Shaping a nanobody interface against a DUF2390 protein

The target is a DUF2390 domain-containing protein from Saccharospirillum, and the sequence used here may represent a single domain of it. Its binding site is formed mostly by helices, with a short stretch of loop, and mixes leucines and aromatic side chains with polar and charged ones. The binder is a nanobody of 123 residues. All structures and binding outcomes described here are computed predictions, and none comes from an experiment.

Target sequence: MPETPVHTPTEKDRTTDLWSFALRCYSVEQTTLLGLQASARLHINDALFAAYARAHRVSVDAGRWQQVRTDRPRRLLLRVRRIRQRLQRSDPTRSRVLEWELDLERWDLARLASCLVGFDGDGGNNARMAAVLSEQCDLSADEVDGLLDRLLRSAQREPN

Starting nanobody: QLQLQESGPGLVKPSETLSLTCTVSGGSVNTDRHYWGWIRQPPGKGLEWIGDIIIIYGPDYNPSLENRVTISVDTSKNQFSLKLSSVTAADTAVYYCARGNISNYPPGGFDVRGQGTLVTVSS

Structure prediction before any mutation:
Amino acid sequence: MPETPVHTPTEKDRTTDLWSFALRCYSVEQTTLLGLQASARLHINDALFAAYARAHRVSVDAGRWQQVRTDRPRRLLLRVRRIRQRLQRSDPTRSRVLEWELDLERWDLARLASCLVGFDGDGGNNARMAAVLSEQCDLSADEVDGLLDRLLRSAQREPN
Amino acid sequence: QLQLQESGPGLVKPSETLSLTCTVSGGSVNTDRHYWGWIRQPPGKGLEWIGDIIIIYGPDYNPSLENRVTISVDTSKNQFSLKLSSVTAADTAVYYCARGNISNYPPGGFDVRGQGTLVTVSS
């Protein structure tokens, strides 16, 4: 019986839930995530999205996910991130660029949340998502798979 | 109303690690629009920014301290922390934890500060 999903949240609920999930993952795995972004070209938002889909057993629209990963909003986010990374802390424009990047990060995760489409009863997405992420970065599919499990476990630690 | 409270040992031996925790009440440490930081005031001197952390962007540290400092967040306990390694007498100070809003993010732009805790480095 009971492959039945938990009641699927609305698109806005999924966006909010994914953002909260992302913050929990960052709070536990910040050093790992930022390190892998720097050293292995990990796309953190895609990893967080994949871990979320795994944790909630939700299917992913692969075509739409491909569009999100390569489209102009994603490329703008990546350009703004590079601008922020080059700014000195004392630069008076840095706070405005941080706010702009944060809005784009939230928008990026909202667009990713829209790729969640239904219940993944057999878990068939898991290996495919790990393979897709591995093609984007310098981690093997097995290393990505392990990272995704680590992220979903870290997000299950609720604050007091 | 958000409140911050420092805790940790008041006495640390030279060469050891100073470790402080800031407990957040009346709000959550797990936010995307705030940064969480540490400042200190050595006796008879002005305030010195140690560093801060934004959860999705990571830490940013005073260059004079960066090889000895770690700032981290524990959302399960609603806390953030400071570790400063290899301390000397020059690290004796009142230490404050603080929060700021990223819209006002220059060094020292904190909007909430704890009461402070004296840490003495002494044999």

Residues are numbered sequentially along each chain, with no antibody numbering scheme. Each candidate is made from the best design so far, called the template, and is compared with it.

The first candidate carries Y105→A and P107→S in the binder's CDR3. In the template, Y105 hydrogen-bonds to target R89 and lies against both R89 and L98, while P107 also rests on R89. With these replacements, the binder is predicted to bind the target far less avidly. No reliable bound arrangement emerges, and the template is kept. Losing the rings that cover target R89 is a plausible cause, although the effects of the two replacements cannot be separated.

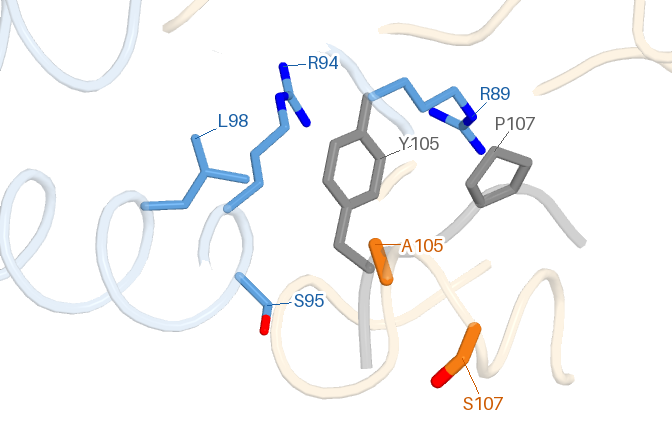
Binder replacements Y105→A and P107→S beside target R89, R94, S95 and L98, with old side chains in gray, new ones in orange and target residues in blue. Here and below, any dashes link polar atoms that lie close in one sampled model; some don't hold up in repeat predictions, and the text doesn't count them.

The next candidate combines R33→Y in CDR1 with G58→Y in CDR2. Binder R33 lies against target L102 and forms a salt bridge with D103, though it also sits near the like charge of R106. Binder G58 only grazes target Q30 and L34. When both tyrosines are introduced, predicted binding declines sharply, and neither is retained. The binder cannot be placed with confidence, which could reflect the missing salt bridge, a large ring crowding the space of a glycine, or both.

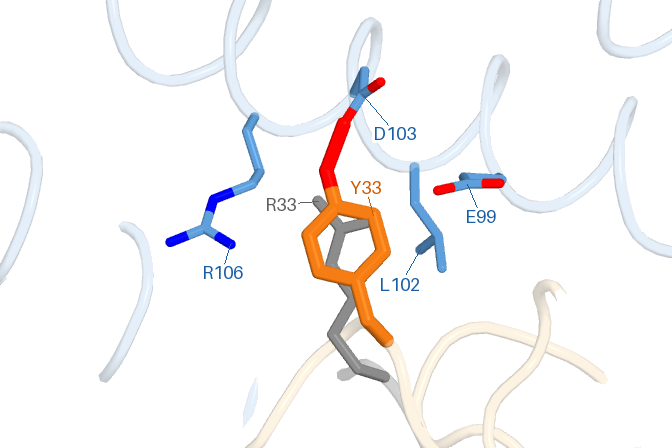
Binder replacement R33→Y with target E99, L102, D103 and R106.

P106→T and P107→E replace adjacent prolines in CDR3, of which the first brushes target R89 and the second packs against it. Checked in silico, the pair looks like a severe downgrade and is set aside. The bound position is uncertain, so nothing shows the glutamate pairing with the arginine. Proline restricts the backbone, and removing both may change the loop's shape.

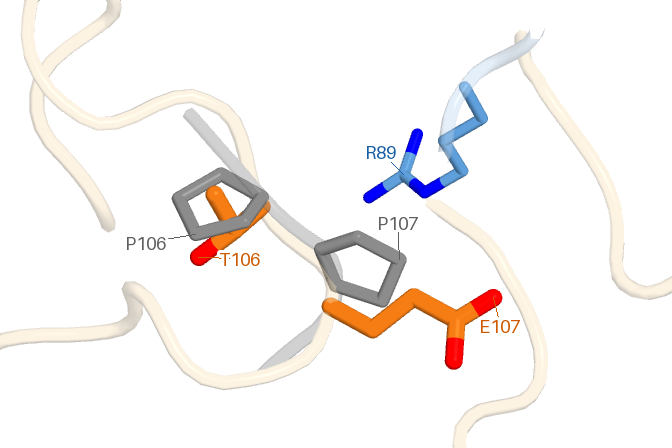
Binder replacements P106→T and P107→E, laid onto the template's pose, near target R89.

D60→E lengthens an acidic CDR2 side chain that forms a salt bridge with target R89. Given this replacement, the candidate is expected to surpass the template in binding, and it becomes the new template. Binder E60 keeps the bridge to R89 and also reaches target R94, probably because the added methylene lets the carboxylate serve both arginines. Elsewhere, binder Y105 gains a backbone-to-backbone hydrogen bond with target S95, while binder P107 loses its packing against R89.

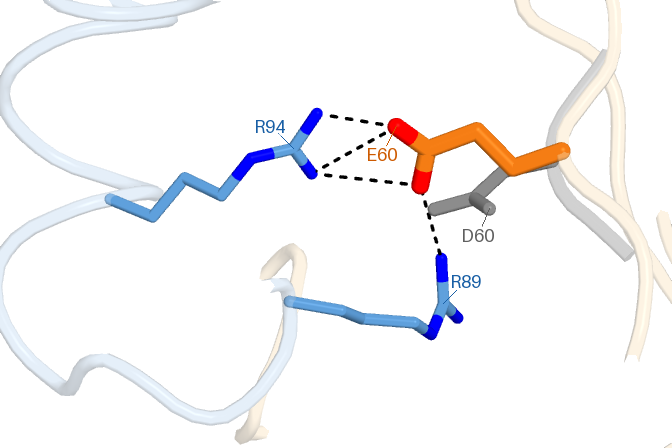
Binder replacement D60→E with target R89 and R94.

Another candidate pairs I56→F in CDR2 with P106→S in CDR3. In the current template, binder I56 sits against target Y26 and L102, and binder P106 against target R89. With these replacements, the modelled binder may well bind far less avidly, so the template stands. No dependable complex is obtained. The phenyl ring may be too large for the space that isoleucine fills, but this candidate does not isolate it from the proline replacement.

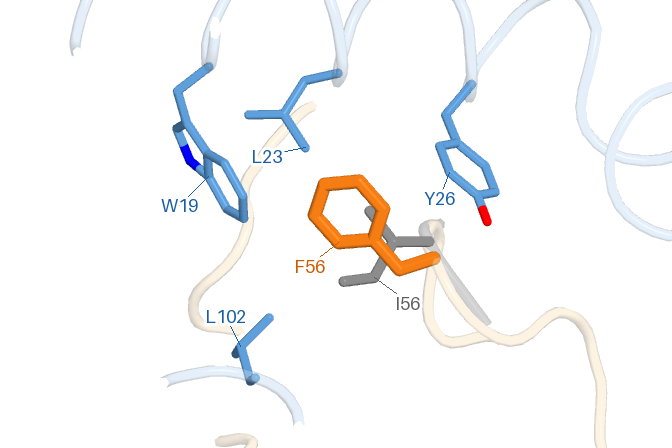
Binder replacement I56→F among target W19, L23, Y26 and L102.

R33→K and Y57→T alter CDR1 and CDR2 together. Binder R33 contacts target L102 and D103, while binder Y57 packs against target R84, L98 and E101 and hydrogen-bonds to the backbone of L102. When the pair enters the template, computed binding falls steeply, and the candidate is dropped. Its contacts cannot be assigned reliably. Lysine preserves the positive charge whereas threonine lacks the ring and reach of tyrosine, which makes Y57→T the likelier cause without establishing it.

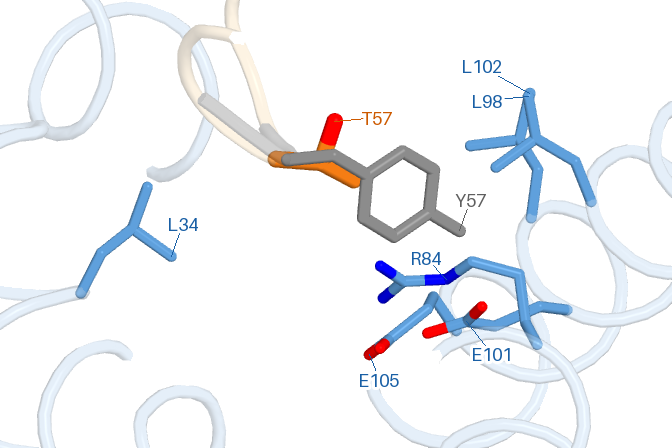
Binder replacement Y57→T, laid onto the template's pose, with target R84, L98, E101 and L102.

Y57→F removes only the hydroxyl that bonds to the backbone of target L102, leaving the ring that lies against R84, L98 and E101. Assessed computationally, it looks like a large downgrade, and tyrosine stays. Once more, no trustworthy placement is found. Since nothing else changes, the hydroxyl appears important in its own right, probably because its hydrogen bond fixes CDR2 against the target helix.

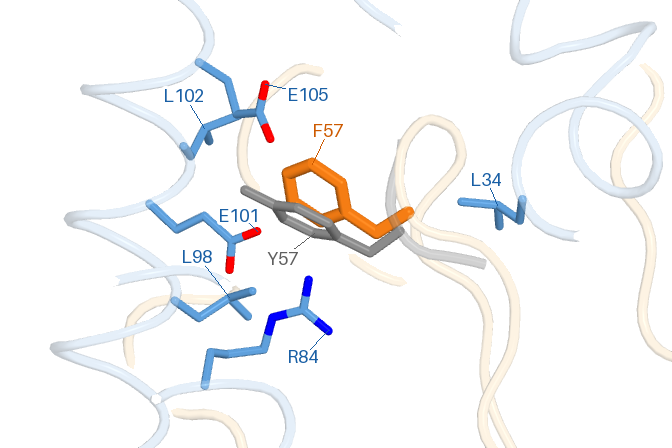
Binder replacement Y57→F, laid onto the template's pose, with target R84, L98, E101 and L102.

I55→N puts an amide at a CDR2 position whose side chain rests on target Y26 and whose backbone hydrogen-bonds to target Q30. Given this change, the candidate is expected to fall short of the template, and it is not carried forward. Binder N55 keeps the backbone bond and adds a hydrogen bond to the backbone of target L23, but no longer packs against Y26. The polar contact apparently does not repay the loss of nonpolar contact with the aromatic ring.

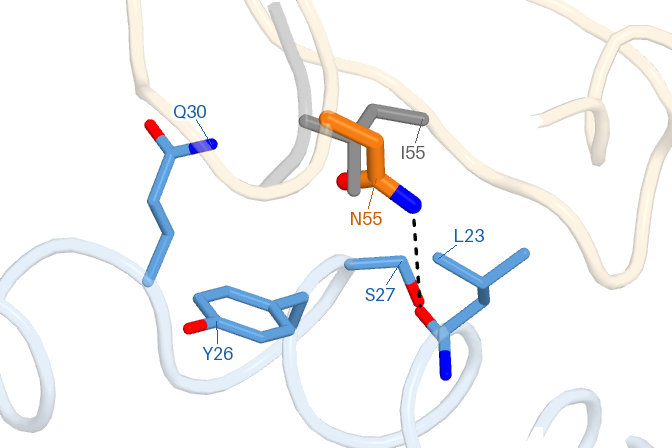
Binder replacement I55→N with target L23, Y26, S27 and Q30.

I102→L moves a side-chain branch in CDR3, where the binder's isoleucine touches target E99 and L102. With leucine, the binder is predicted to bind about as before, and the template is unchanged. The new side chain lies against target L98 and E99, and binder Y105 loses its backbone bond to target S95. The position seems to accept either aliphatic shape, trading one target leucine for another.

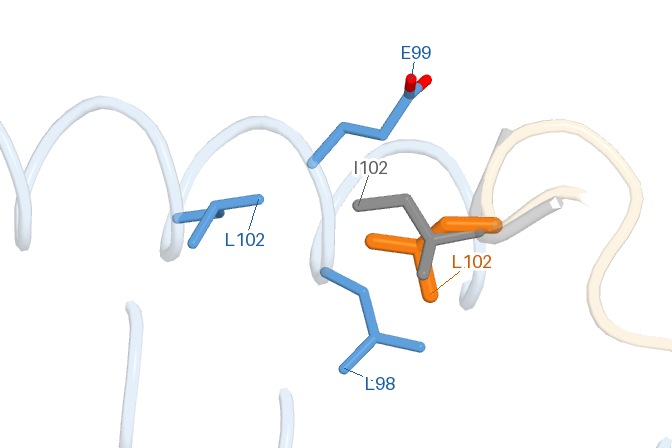
Binder replacement I102→L with target L98, E99 and L102.

N30→L changes a CDR1 asparagine that makes only glancing contact with target L23. When leucine is introduced, predicted binding improves, and this candidate becomes the template, with E60 retained. Binder L30 now packs against L23, as does binder D32, although framework residue T75 loses its hydrogen bond to target S27. Burying one leucine against another is the likely source of the gain.

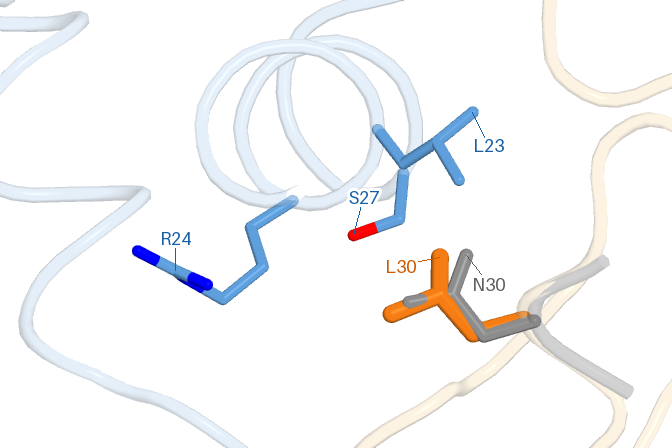
Binder replacement N30→L with target L23, R24 and S27.

I55→R places a long, charged side chain where the binder's isoleucine meets target Y26 and bonds through its backbone to target Q30. In silico, this looks like a major downgrade, and isoleucine is kept. Binder R55 retains the backbone bond but lies against target S27 instead of Y26. Binder I54 and I56 gain packing against target L98 and E105 respectively, yet I54 loses its backbone bond to Q30 and binder D32 leaves target L23. As with asparagine, lost contact with Y26 is a likely cost, here perhaps compounded by the disturbance of neighbouring residues.

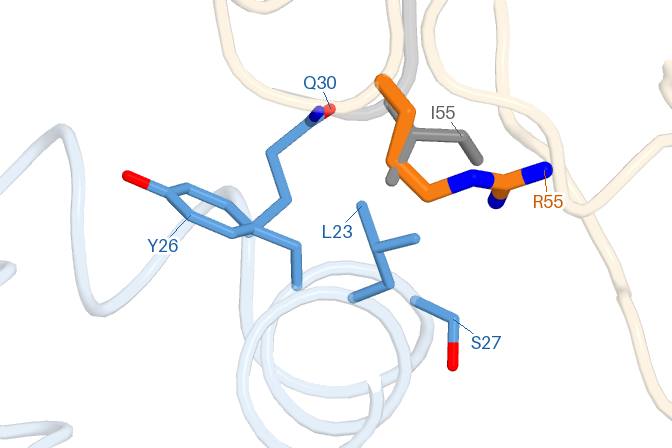
Binder replacement I55→R with target L23, Y26, S27 and Q30.

Y57→E substitutes an acid for the binder tyrosine that contacts target R84, L98, E101 and the backbone of L102. Given glutamate, the candidate is expected to fall far short of the template, which remains in place. Binder E57 still touches R84 and L98 and forms a salt bridge with R84, but it lacks the bond to the L102 backbone and approaches the like charges of target E101 and E105. Binder I56 gains packing and binder D32 loses some. Repulsion may contribute, though the feature shared with phenylalanine and threonine is the absence of a hydroxyl held at the end of a ring.

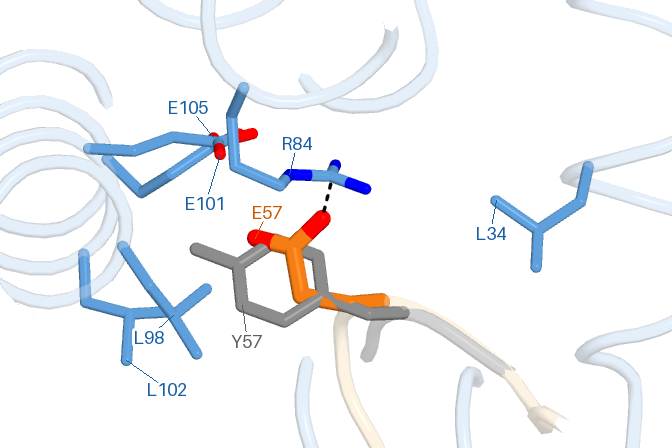
Binder replacement Y57→E with target R84, L98, E101, L102 and E105.

L30→Q puts a polar side chain in place of the binder leucine that rests on target L23. With glutamine, the modelled binder may well bind less avidly, so leucine remains. The glutamine still packs against L23, and the contacts alone do not explain the difference. One possibility is that an amide pays more to shed water against a nonpolar surface.

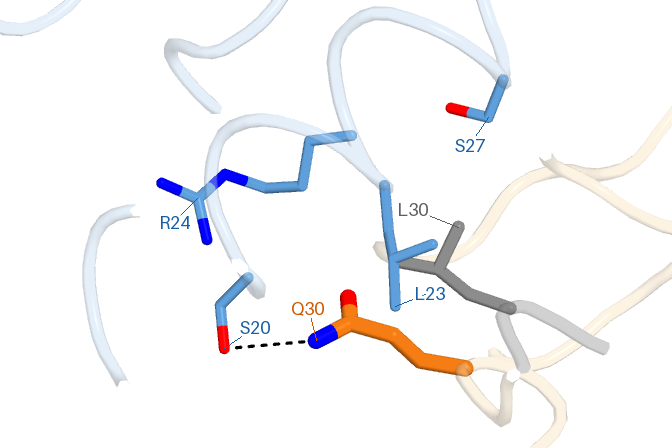
Binder replacement L30→Q with target S20, L23, R24 and S27.

I54→T in CDR2 is next combined with P106→S in CDR3. Binder I54 hydrogen-bonds through its backbone to target Q30, and binder P106 lies against target R89. When both are introduced, computed binding improves, and the candidate becomes the template. Binder T54 keeps the backbone bond, while S106 only skims target R89 and S95. Binder I55 gains packing against target S27, and binder I56 against target W19 and L23. In exchange, target R89 loses its packing with binder W49 and its hydrogen bond with the side chain of binder Y105, and binder I102 parts from target L102. Closer seating of CDR2 may explain the gain, but neither replacement can be credited alone. The result also suggests that I56→F was the larger burden when it accompanied P106→S earlier.

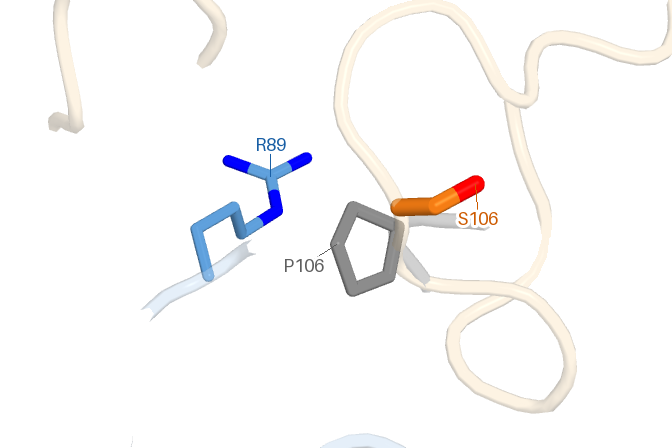
Binder replacement P106→S beside target R89.

L30→D introduces a short acid where the binder's leucine packs against target L23. Given aspartate, the candidate is expected to bind less well than the template and is not adopted. Binder D30 makes only marginal contact with target L23, R24 and S27. Together with the asparagine and glutamine results, this suggests a preference for a nonpolar side chain long enough to reach L23.

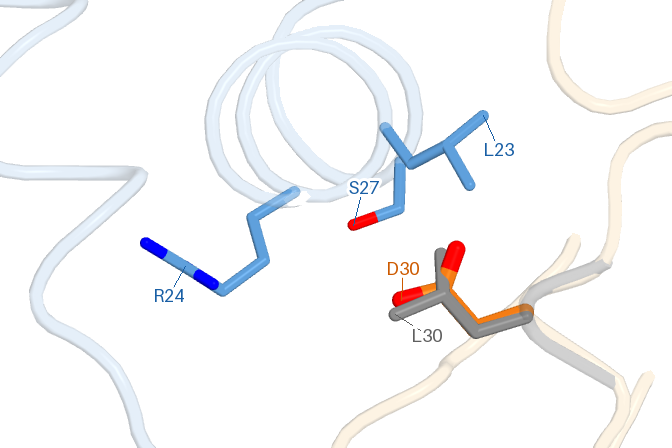
Binder replacement L30→D with target L23, R24 and S27.

The best design overall carries N30→L, I54→T, D60→E and P106→S. It is predicted to bind far better than the starting nanobody, and its interface is modelled with confidence.

Final nanobody: QLQLQESGPGLVKPSETLSLTCTVSGGSVLTDRHYWGWIRQPPGKGLEWIGDITIIYGPEYNPSLENRVTISVDTSKNQFSLKLSSVTAADTAVYYCARGNISNYSPGGFDVRGQGTLVTVSS

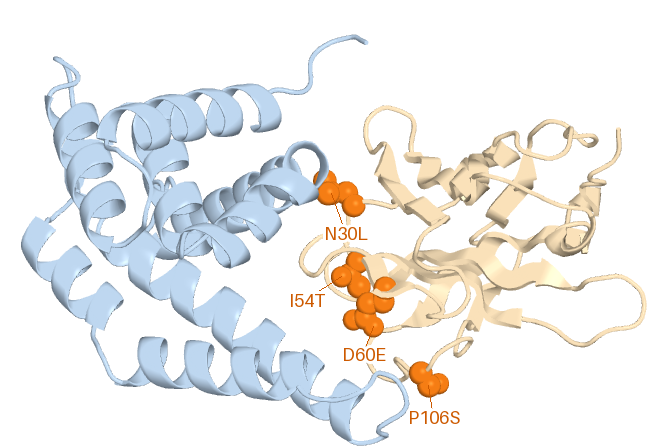
The whole final complex, with the target in pale blue, the binder in pale orange and the side chains that differ from the start as orange spheres.

Against this target, the predictions favor an interface centred on CDR2. Binder position 57 calls for tyrosine, with its ring against target R84, L98 and E101 and its hydroxyl at the backbone of L102. Aliphatic side chains at binder positions 30, 55 and 56 cover target W19, L23 and Y26, while the binder backbone at 54 and 55 bonds to target Q30. Complementary charges complete the site: binder D32 and R33 meet target R106 and D103 respectively, binder D52 meets target R89, and glutamate at binder position 60 reaches both R89 and R94. In CDR3, Y105 and P107 cover target R89, and binder position 102 accepts isoleucine or leucine. Binder T54 and S106 are favored as a pair.

The predictions argue against polar or charged side chains at binder positions 30 and 55, and against even a conservative replacement of Y57. They also counsel caution at binder R33, I56, G58, Y105 and P107, although these were changed only in pairs. A new hydrogen bond or salt bridge appears most useful here when it leaves the residue's existing contacts intact.